User: What is the target?

Advisor: It is a peptidoglycan binding-like domain-containing protein from Monoglobus, possibly just one domain of it.

User: My starting binder is a 77-residue minibinder. Where does it sit?

Target: MWSINDDMRNIFELQVMLRELNRTLGIRLINPDGIFDHETTEAVTQVQKIAGIEPPNGEVDLLTWNEIVSLFRG

Binder: MAEELRRRVREALESGDPSGAILLAFKYAAAVYEGDKSEEEIAREAEEMAEYFEDWSEEEVRENVERMLEKLDRRQQ

Predicted structure:
């Protein structure tokens, strides 16, 4: 089973992608720090809403992760 | 070692060494969250993450370190 929250390095990579999406999609700006907290949850929720992912609950499942990567690569 | 890392982060900030401060902040974070990793592995990952900030201004790095310390202090047992 895939899980983002097992490794600080993976969380950091997620946050770097989310920070770039502030510039391209206008989602909230976050600081990449490897700590998954409410700021990261909010940014993920915003991507989910933009991408039409339901429910937009801020959890990084495989679908959400793949969409973030896709948007980041652009 | 987490308490010593926290102290060293503060010292780096006060001495005007933001590059050292962010590296040490990632080591501190790893010590708090990655308890089963070796010191060598923690150091390597901290160096990789700290490289992201090479192009950030001194002020931006300082602010990020301060926010990291706030989050880590709340998690510290």

Advisor: It covers a nonpolar patch of the target, including Met8, Phe12, Val16, Pro32 and Ile35, bordered by Asn31 and charged residues such as Asp7, Arg9, Asp33, Asp37 and Glu39. All structures and binding effects here come from scoring computer-modelled interfaces, not from measurement. Each step mutates the parent, meaning the best binder so far.

User: What do Ala29→Glu, Tyr33→Trp and Lys71→Tyr do? Ala29 touches target Met8, Tyr33 touches target Ile35, and Lys71 forms salt bridges with target Asp33, Asp37 and Glu39.

Advisor: Predicted binding is about the same, so the parent stays. Glu29 reaches target Ile35, Trp33 has no steady contact, and Tyr71 keeps only Ile35. New contacts may offset the lost salt bridges.

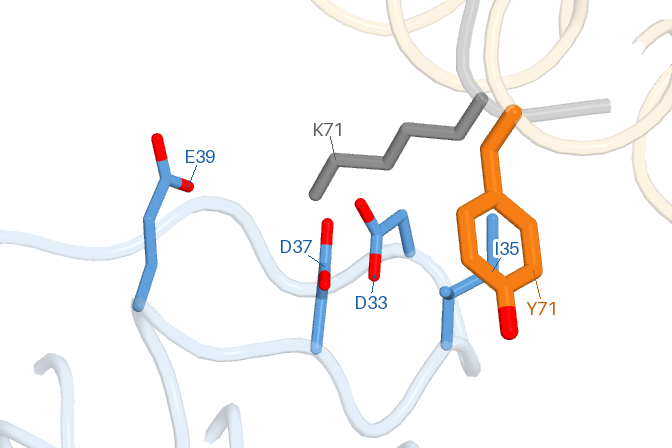
Lys71→Tyr beside target Asp33, Ile35, Asp37 and Glu39, with the old side chain gray, the new orange and the target blue. Dashes in these pictures mark polar contacts in a single prediction; the text follows the consensus of the predictions, so the two can differ.

User: And Phe53→Tyr, in helix 3, where the ring rests against target Phe12?

Advisor: It leaves predicted binding essentially unchanged. Tyr53 trades that packing for a hydrogen bond to the target's Pro32 backbone, apparently an even exchange.

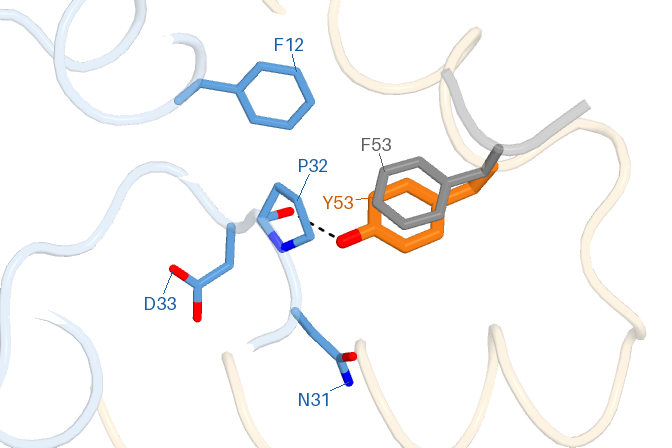
Phe53→Tyr with target Phe12 and Pro32.

User: How about Glu34→Ala with Lys71→Leu? Loop residue Glu34 hydrogen-bonds to the target's Met8 backbone but sits near the like-charged Asp7; Lys71 holds its salt bridges.

Advisor: The pair is predicted to bind about as well. Ala34 loses contact, while Leu71 lies against target Ile35 and Asp37. Binder Arg67 gains a salt bridge to Asp37, perhaps compensating.

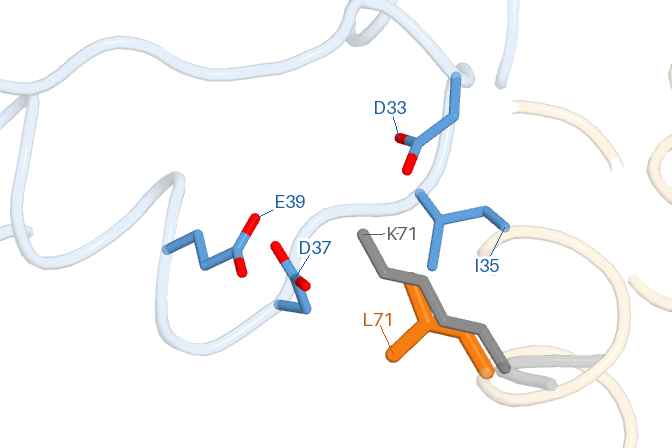
Lys71→Leu among target Asp33, Ile35, Asp37 and Glu39.

User: What about Glu34→Tyr and Lys37→His? Both neighbour target Asp7, Lys37 through a salt bridge.

Advisor: Predicted binding holds level. Tyr34 spreads over target Asp6, Asp7 and Met8, and His37 lets go. Removing a repulsion and an attraction together may cancel out.

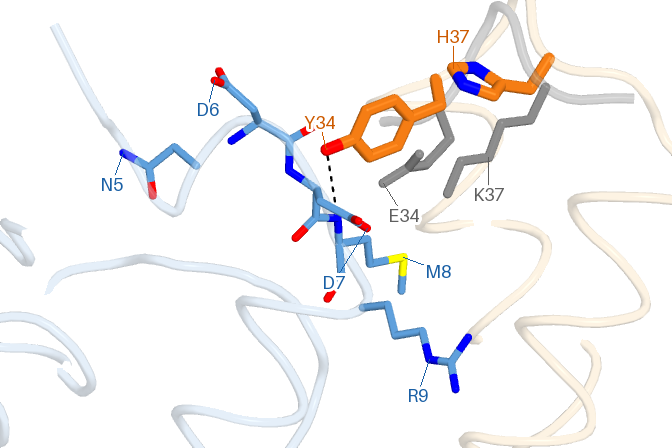
Glu34→Tyr and Lys37→His near target Asp6, Asp7 and Met8.

User: Trp56 covers target Arg19 and Pro32, and Arg67 pairs with target Glu39. What follows from Trp56→Glu and Arg67→His?

Advisor: There is no clear change in predicted binding. Glu56 makes no steady contact; His67 touches target Asn31 and hydrogen-bonds to Glu39. The tryptophan may be dispensable here.

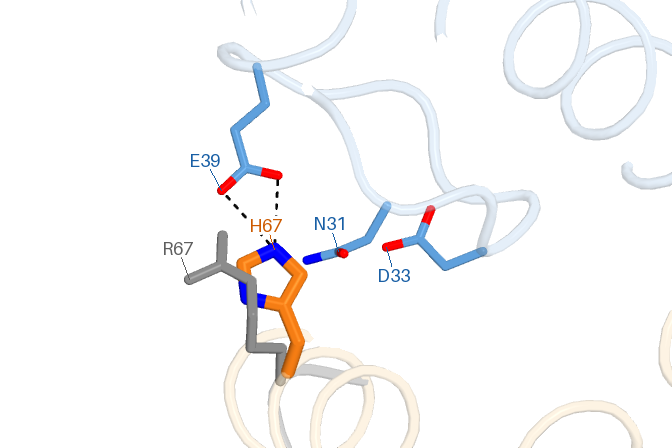
Arg67→His with target Asn31 and Glu39.

User: Asn64, in helix 4, hydrogen-bonds to target Asn31. What does Asn64→Gln do?

Advisor: Predicted binding is stronger, and this becomes the parent. Gln64 bonds to the target's Pro32 backbone, while binder Arg67 takes over Asn31. The extra methylene probably lets the amide reach a better partner.

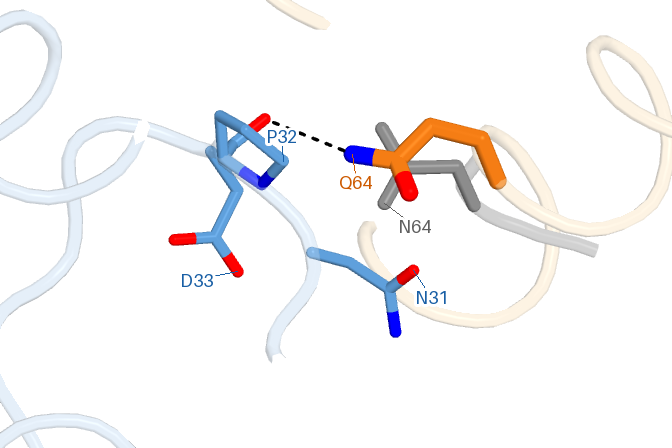
Asn64→Gln beside target Asn31 and Pro32.

User: And Glu4→Arg with Ala30→Leu? Glu4 has no steady contact, and Ala30, in helix 2, only grazes target Met8.

Advisor: Together they are predicted to boost binding, and both carry forward. Leu30 now sits against Met8, plausibly filling nonpolar space. Arg4 makes no steady contact, though its charge could suit this acidic target, so the credit cannot be divided.

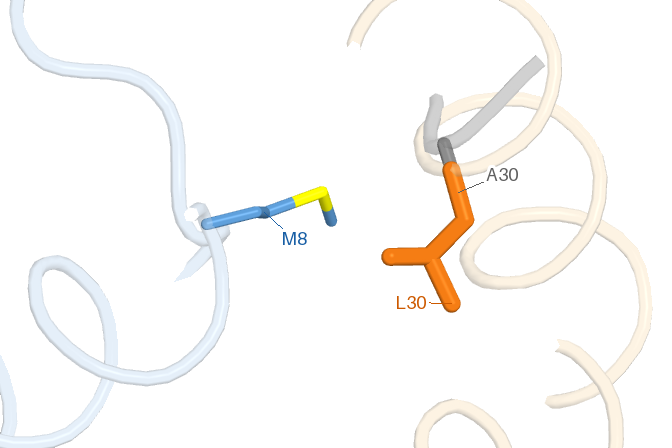
Ala30→Leu next to target Met8.

User: What if Phe53→Ile replaces the ring beside target Phe12?

Advisor: This is predicted to bind far worse. Ile53 leaves Phe12 and only brushes target Pro32, and binder Arg67 loses Asn31. A short, branched side chain probably cannot fill the ring's space.

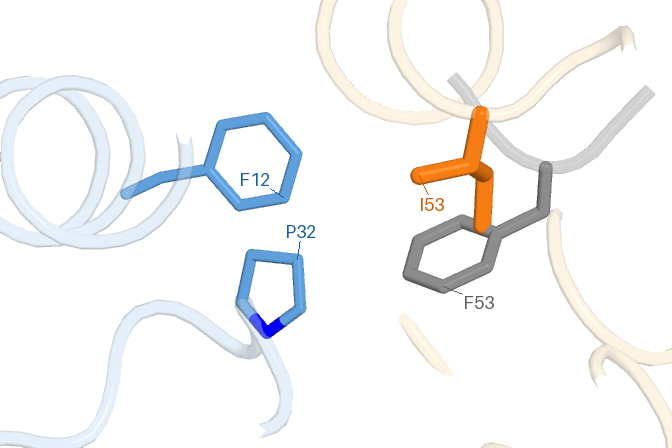
Phe53→Ile with target Phe12 and Pro32.

User: How do Phe26→Tyr and Phe53→Tyr fare together? Both rings touch target Phe12, and Phe26 also meets Met8 and Asp33.

Advisor: Predicted binding is much weaker. Both tyrosines keep their packing and hydrogen-bond to the target's Pro32 backbone, while binder Lys37 loses its salt bridge. Tyr53 was tolerated on an earlier parent, so Tyr26 or crowding around Pro32 may be responsible.

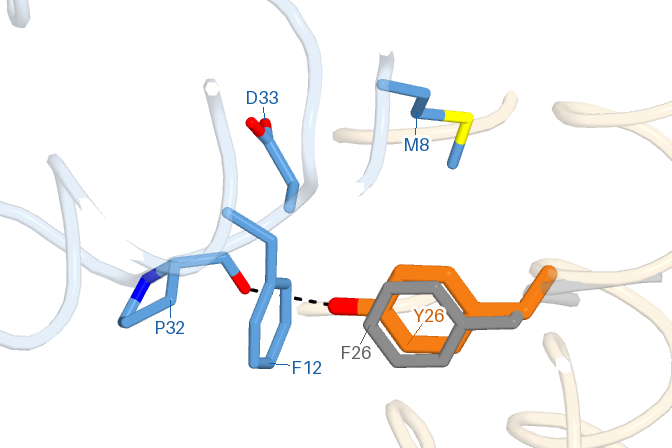
Phe26→Tyr with target Met8, Phe12, Pro32 and Asp33.

User: In helix 3, Met49 spans target Met8 and Phe12, and Tyr52 covers Phe12, Val16 and Pro32. What about Met49→Glu and Tyr52→Ile?

Advisor: They are predicted to diminish binding sharply. Each new residue touches only Phe12. Lost nonpolar coverage and a charge against that patch are both plausible causes.

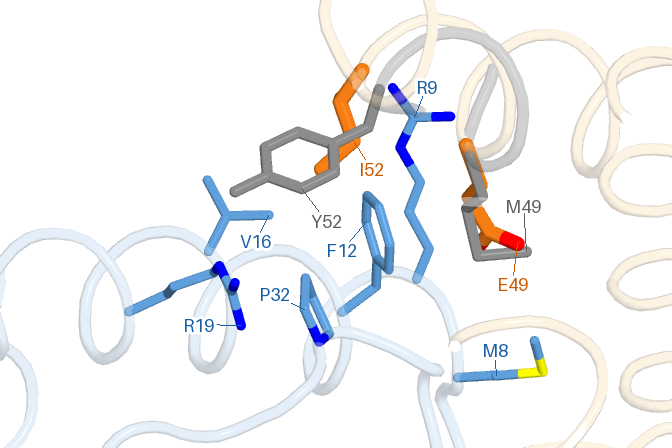
Met49→Glu and Tyr52→Ile facing target Met8, Phe12, Val16 and Pro32.

User: And Glu45→Gln, Ala46→Gly and Met49→Val? Glu45 lies near target Asp7, Ala46 has no steady contact, and Met49 spans Met8 and Phe12.

Advisor: The trio is predicted to bind much worse. Val49 misses Met8, Gln45 hardly reaches the target, and binder Lys37 loses its salt bridge. Glycine may also loosen helix 3.

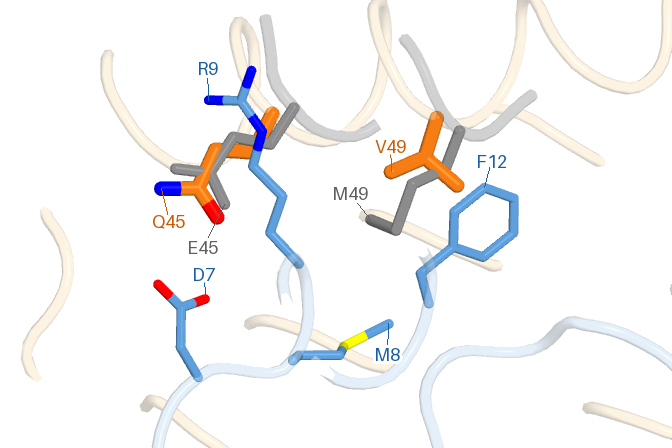
Glu45→Gln and Met49→Val near target Asp7, Met8, Arg9 and Phe12.

User: What does Met49→Val do alone, at that same Met8 and Phe12 contact?

Advisor: Predicted binding is weaker, though less so than with the trio. Val49 keeps Phe12 but not Met8, and binder Lys37 again loses Asp7. Methionine's length seems necessary to reach both.

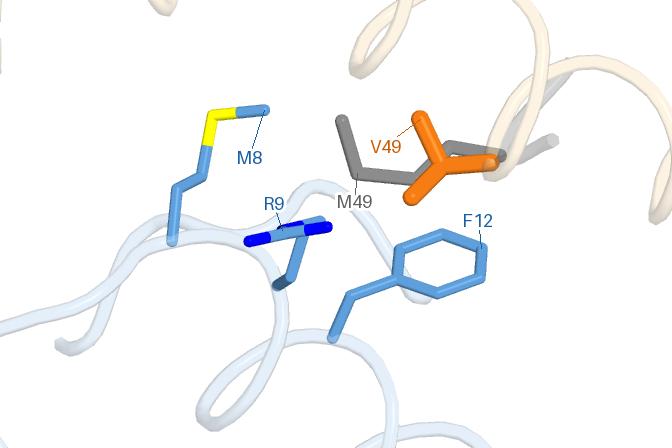
Met49→Val with target Met8 and Phe12.

User: How about Glu34→Gln and Leu72→Arg? Glu34 touches target Asp7 and Met8; Leu72 has no steady contact in this parent.

Advisor: The combination is predicted to diminish binding. Gln34 hydrogen-bonds to the target's Asp6 and Met8 backbones, Arg72 finds no partner, and binder Lys71 loses Glu39. The arginine might disturb helix 4, but neither mutation is isolated.

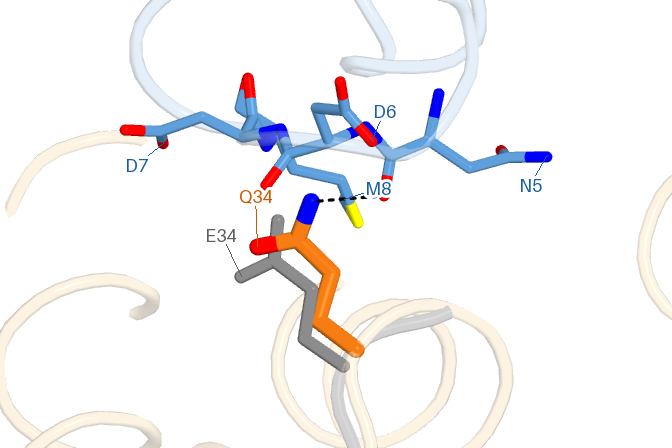
Glu34→Gln beside target Asp6, Asp7 and Met8.

User: What of Leu30→Ala, Phe53→His and Gln64→Val? The old residues contact target Met8, Phe12 and the Pro32 backbone, respectively.

Advisor: This variant is predicted to bind worse. Ala30 scarcely reaches Met8, His53 leaves Phe12 to bond with Pro32, and Val64 touches Asn31 without a hydrogen bond. Any of these losses could contribute.

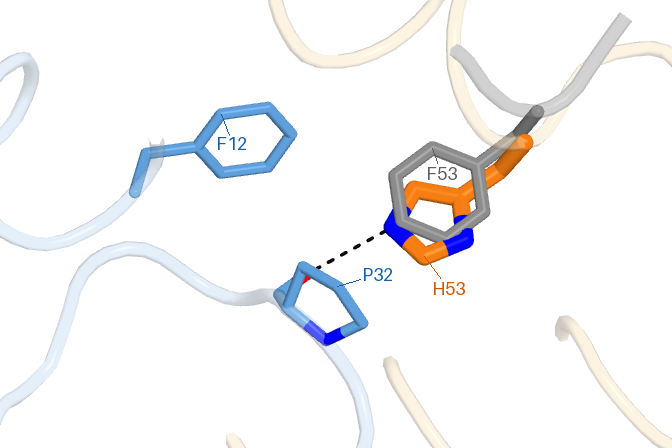
Phe53→His with target Phe12 and Pro32.

User: And Glu34→Tyr with Tyr52→Trp? Glu34 meets target Asp7 and Met8, while Tyr52 covers Phe12, Val16 and Pro32.

Advisor: Predicted binding is weaker. Both keep those contacts and Trp52 adds target Arg19, so the contacts do not explain the result.

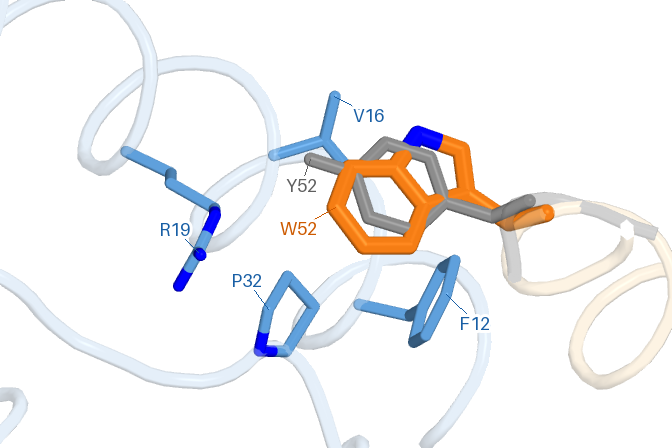
Tyr52→Trp over target Phe12, Val16, Arg19 and Pro32.

User: What happens with Phe53→Leu, opposite target Phe12?

Advisor: It is predicted to bind worse, though not as badly as isoleucine. Leu53 has no steady contact, and binder Arg67 loses Asn31. Being nonpolar seems insufficient here without the ring's size and shape.

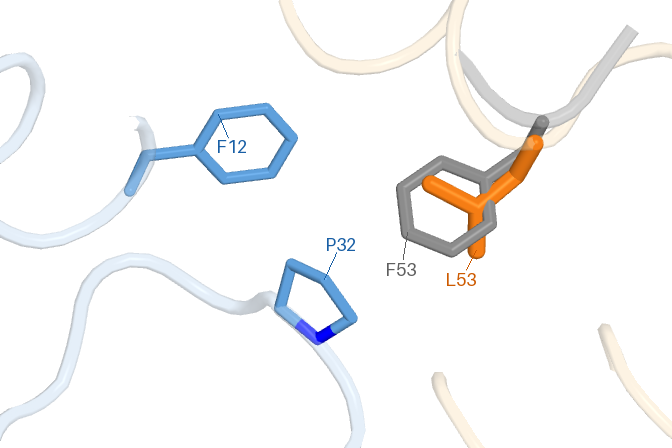
Phe53→Leu with target Phe12 and Pro32.

User: Ala29 touches target Met8, Glu48 pairs with Arg9, and Met49 spans Met8 and Phe12. What about Ala29→Ser, Glu48→Trp and Met49→Thr?

Advisor: Predicted binding is far weaker. Trp48 lies across target Arg9, Phe12 and Glu13, but Ser29 and Thr49 both miss Met8. The added bulk probably cannot replace that packing and the salt bridge.

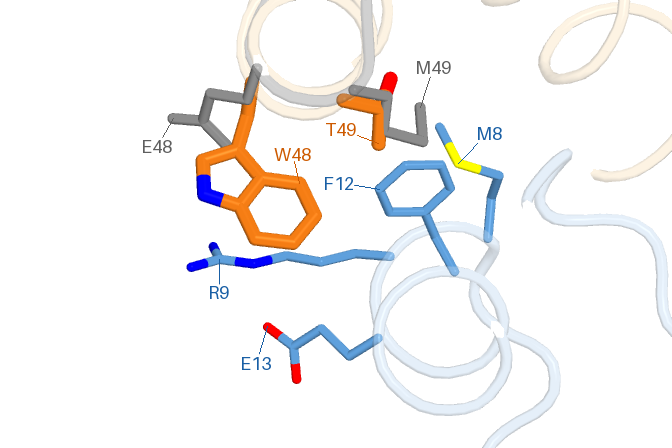
Glu48→Trp and Met49→Thr near target Met8, Arg9, Phe12 and Glu13.

User: And Glu34→Gln, Gly35→Pro and Glu51→Ala? Of these, only Glu34 steadily contacts the target, at Asp7 and Met8.

Advisor: They are predicted to bind better, giving a new parent. Gln34 bonds to the target's Asp6 backbone with no charge to repel Asp7. Pro35 and Ala51 make no steady contact, though proline may stiffen the loop. Gln34 also appeared in a weaker variant, so it cannot take sole credit.

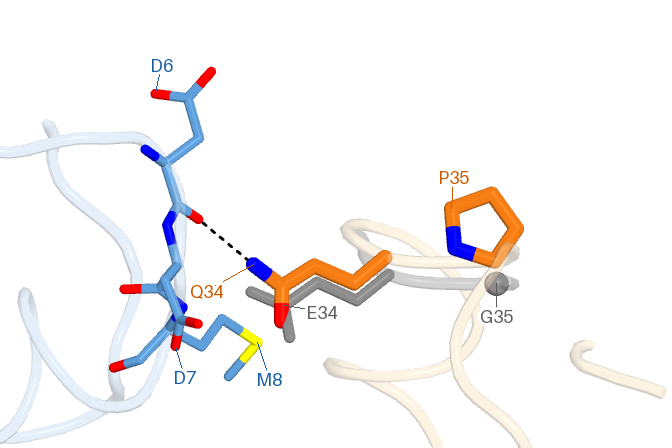
Glu34→Gln and Gly35→Pro beside target Asp6, Asp7 and Met8.

User: Glu45 now forms a salt bridge with target Arg9, and Met49 still spans Met8 and Phe12. What do Glu45→Tyr and Met49→Val do?

Advisor: They are predicted to diminish binding greatly. Tyr45 touches Met8 and Arg9 without the charge pairing, while Val49 and binder Ala29 lose Met8. Losing the salt bridge may compound valine's short reach.

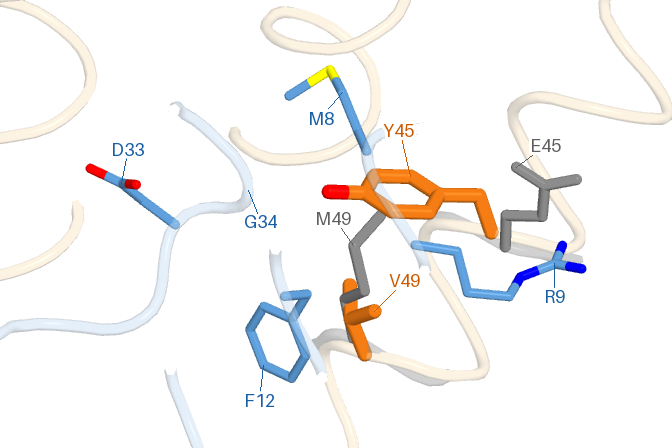
Glu45→Tyr and Met49→Val facing target Met8, Arg9 and Phe12.

User: Which design comes out best overall?

Advisor: The one carrying Glu4→Arg, Ala30→Leu, Glu34→Gln, Gly35→Pro, Glu51→Ala and Asn64→Gln. It is predicted to bind far better than the start, with a confidently modelled interface.

Final binder: MAERLRRRVREALESGDPSGAILLAFKYALAVYQPDKSEEEIAREAEEMAAYFEDWSEEEVREQVERMLEKLDRRQQ

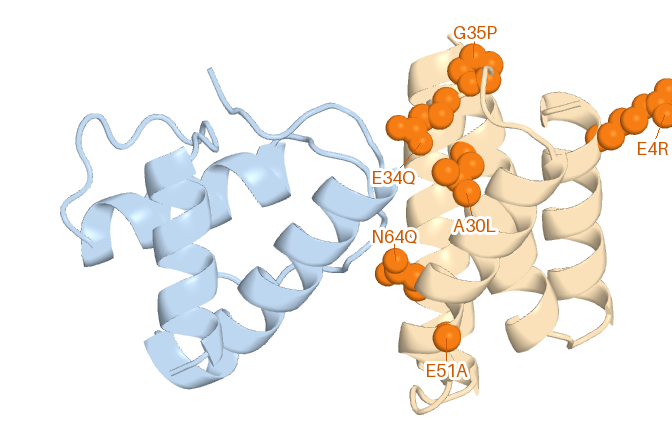
The final complex, with the target pale blue, the binder pale orange and side chains that differ from the start as orange spheres.

User: So what does this target want from a binder?

Advisor: The predictions favor close nonpolar packing around target Met8 and Phe12: long, flexible Met49, aromatic Phe53, and probably Phe26, Tyr52 and Leu30. At the edges, they favor Gln64 reaching the target's Pro32 backbone and, less certainly, Gln34 beside Asp7 with Pro35 following it. The salt bridges of binder Lys71 appear negotiable.

They disfavor shorter side chains at binder position 49, aliphatic ones at 53, and paired tyrosines at 26 and 53. Extra contacts alone do not ensure stronger predicted binding.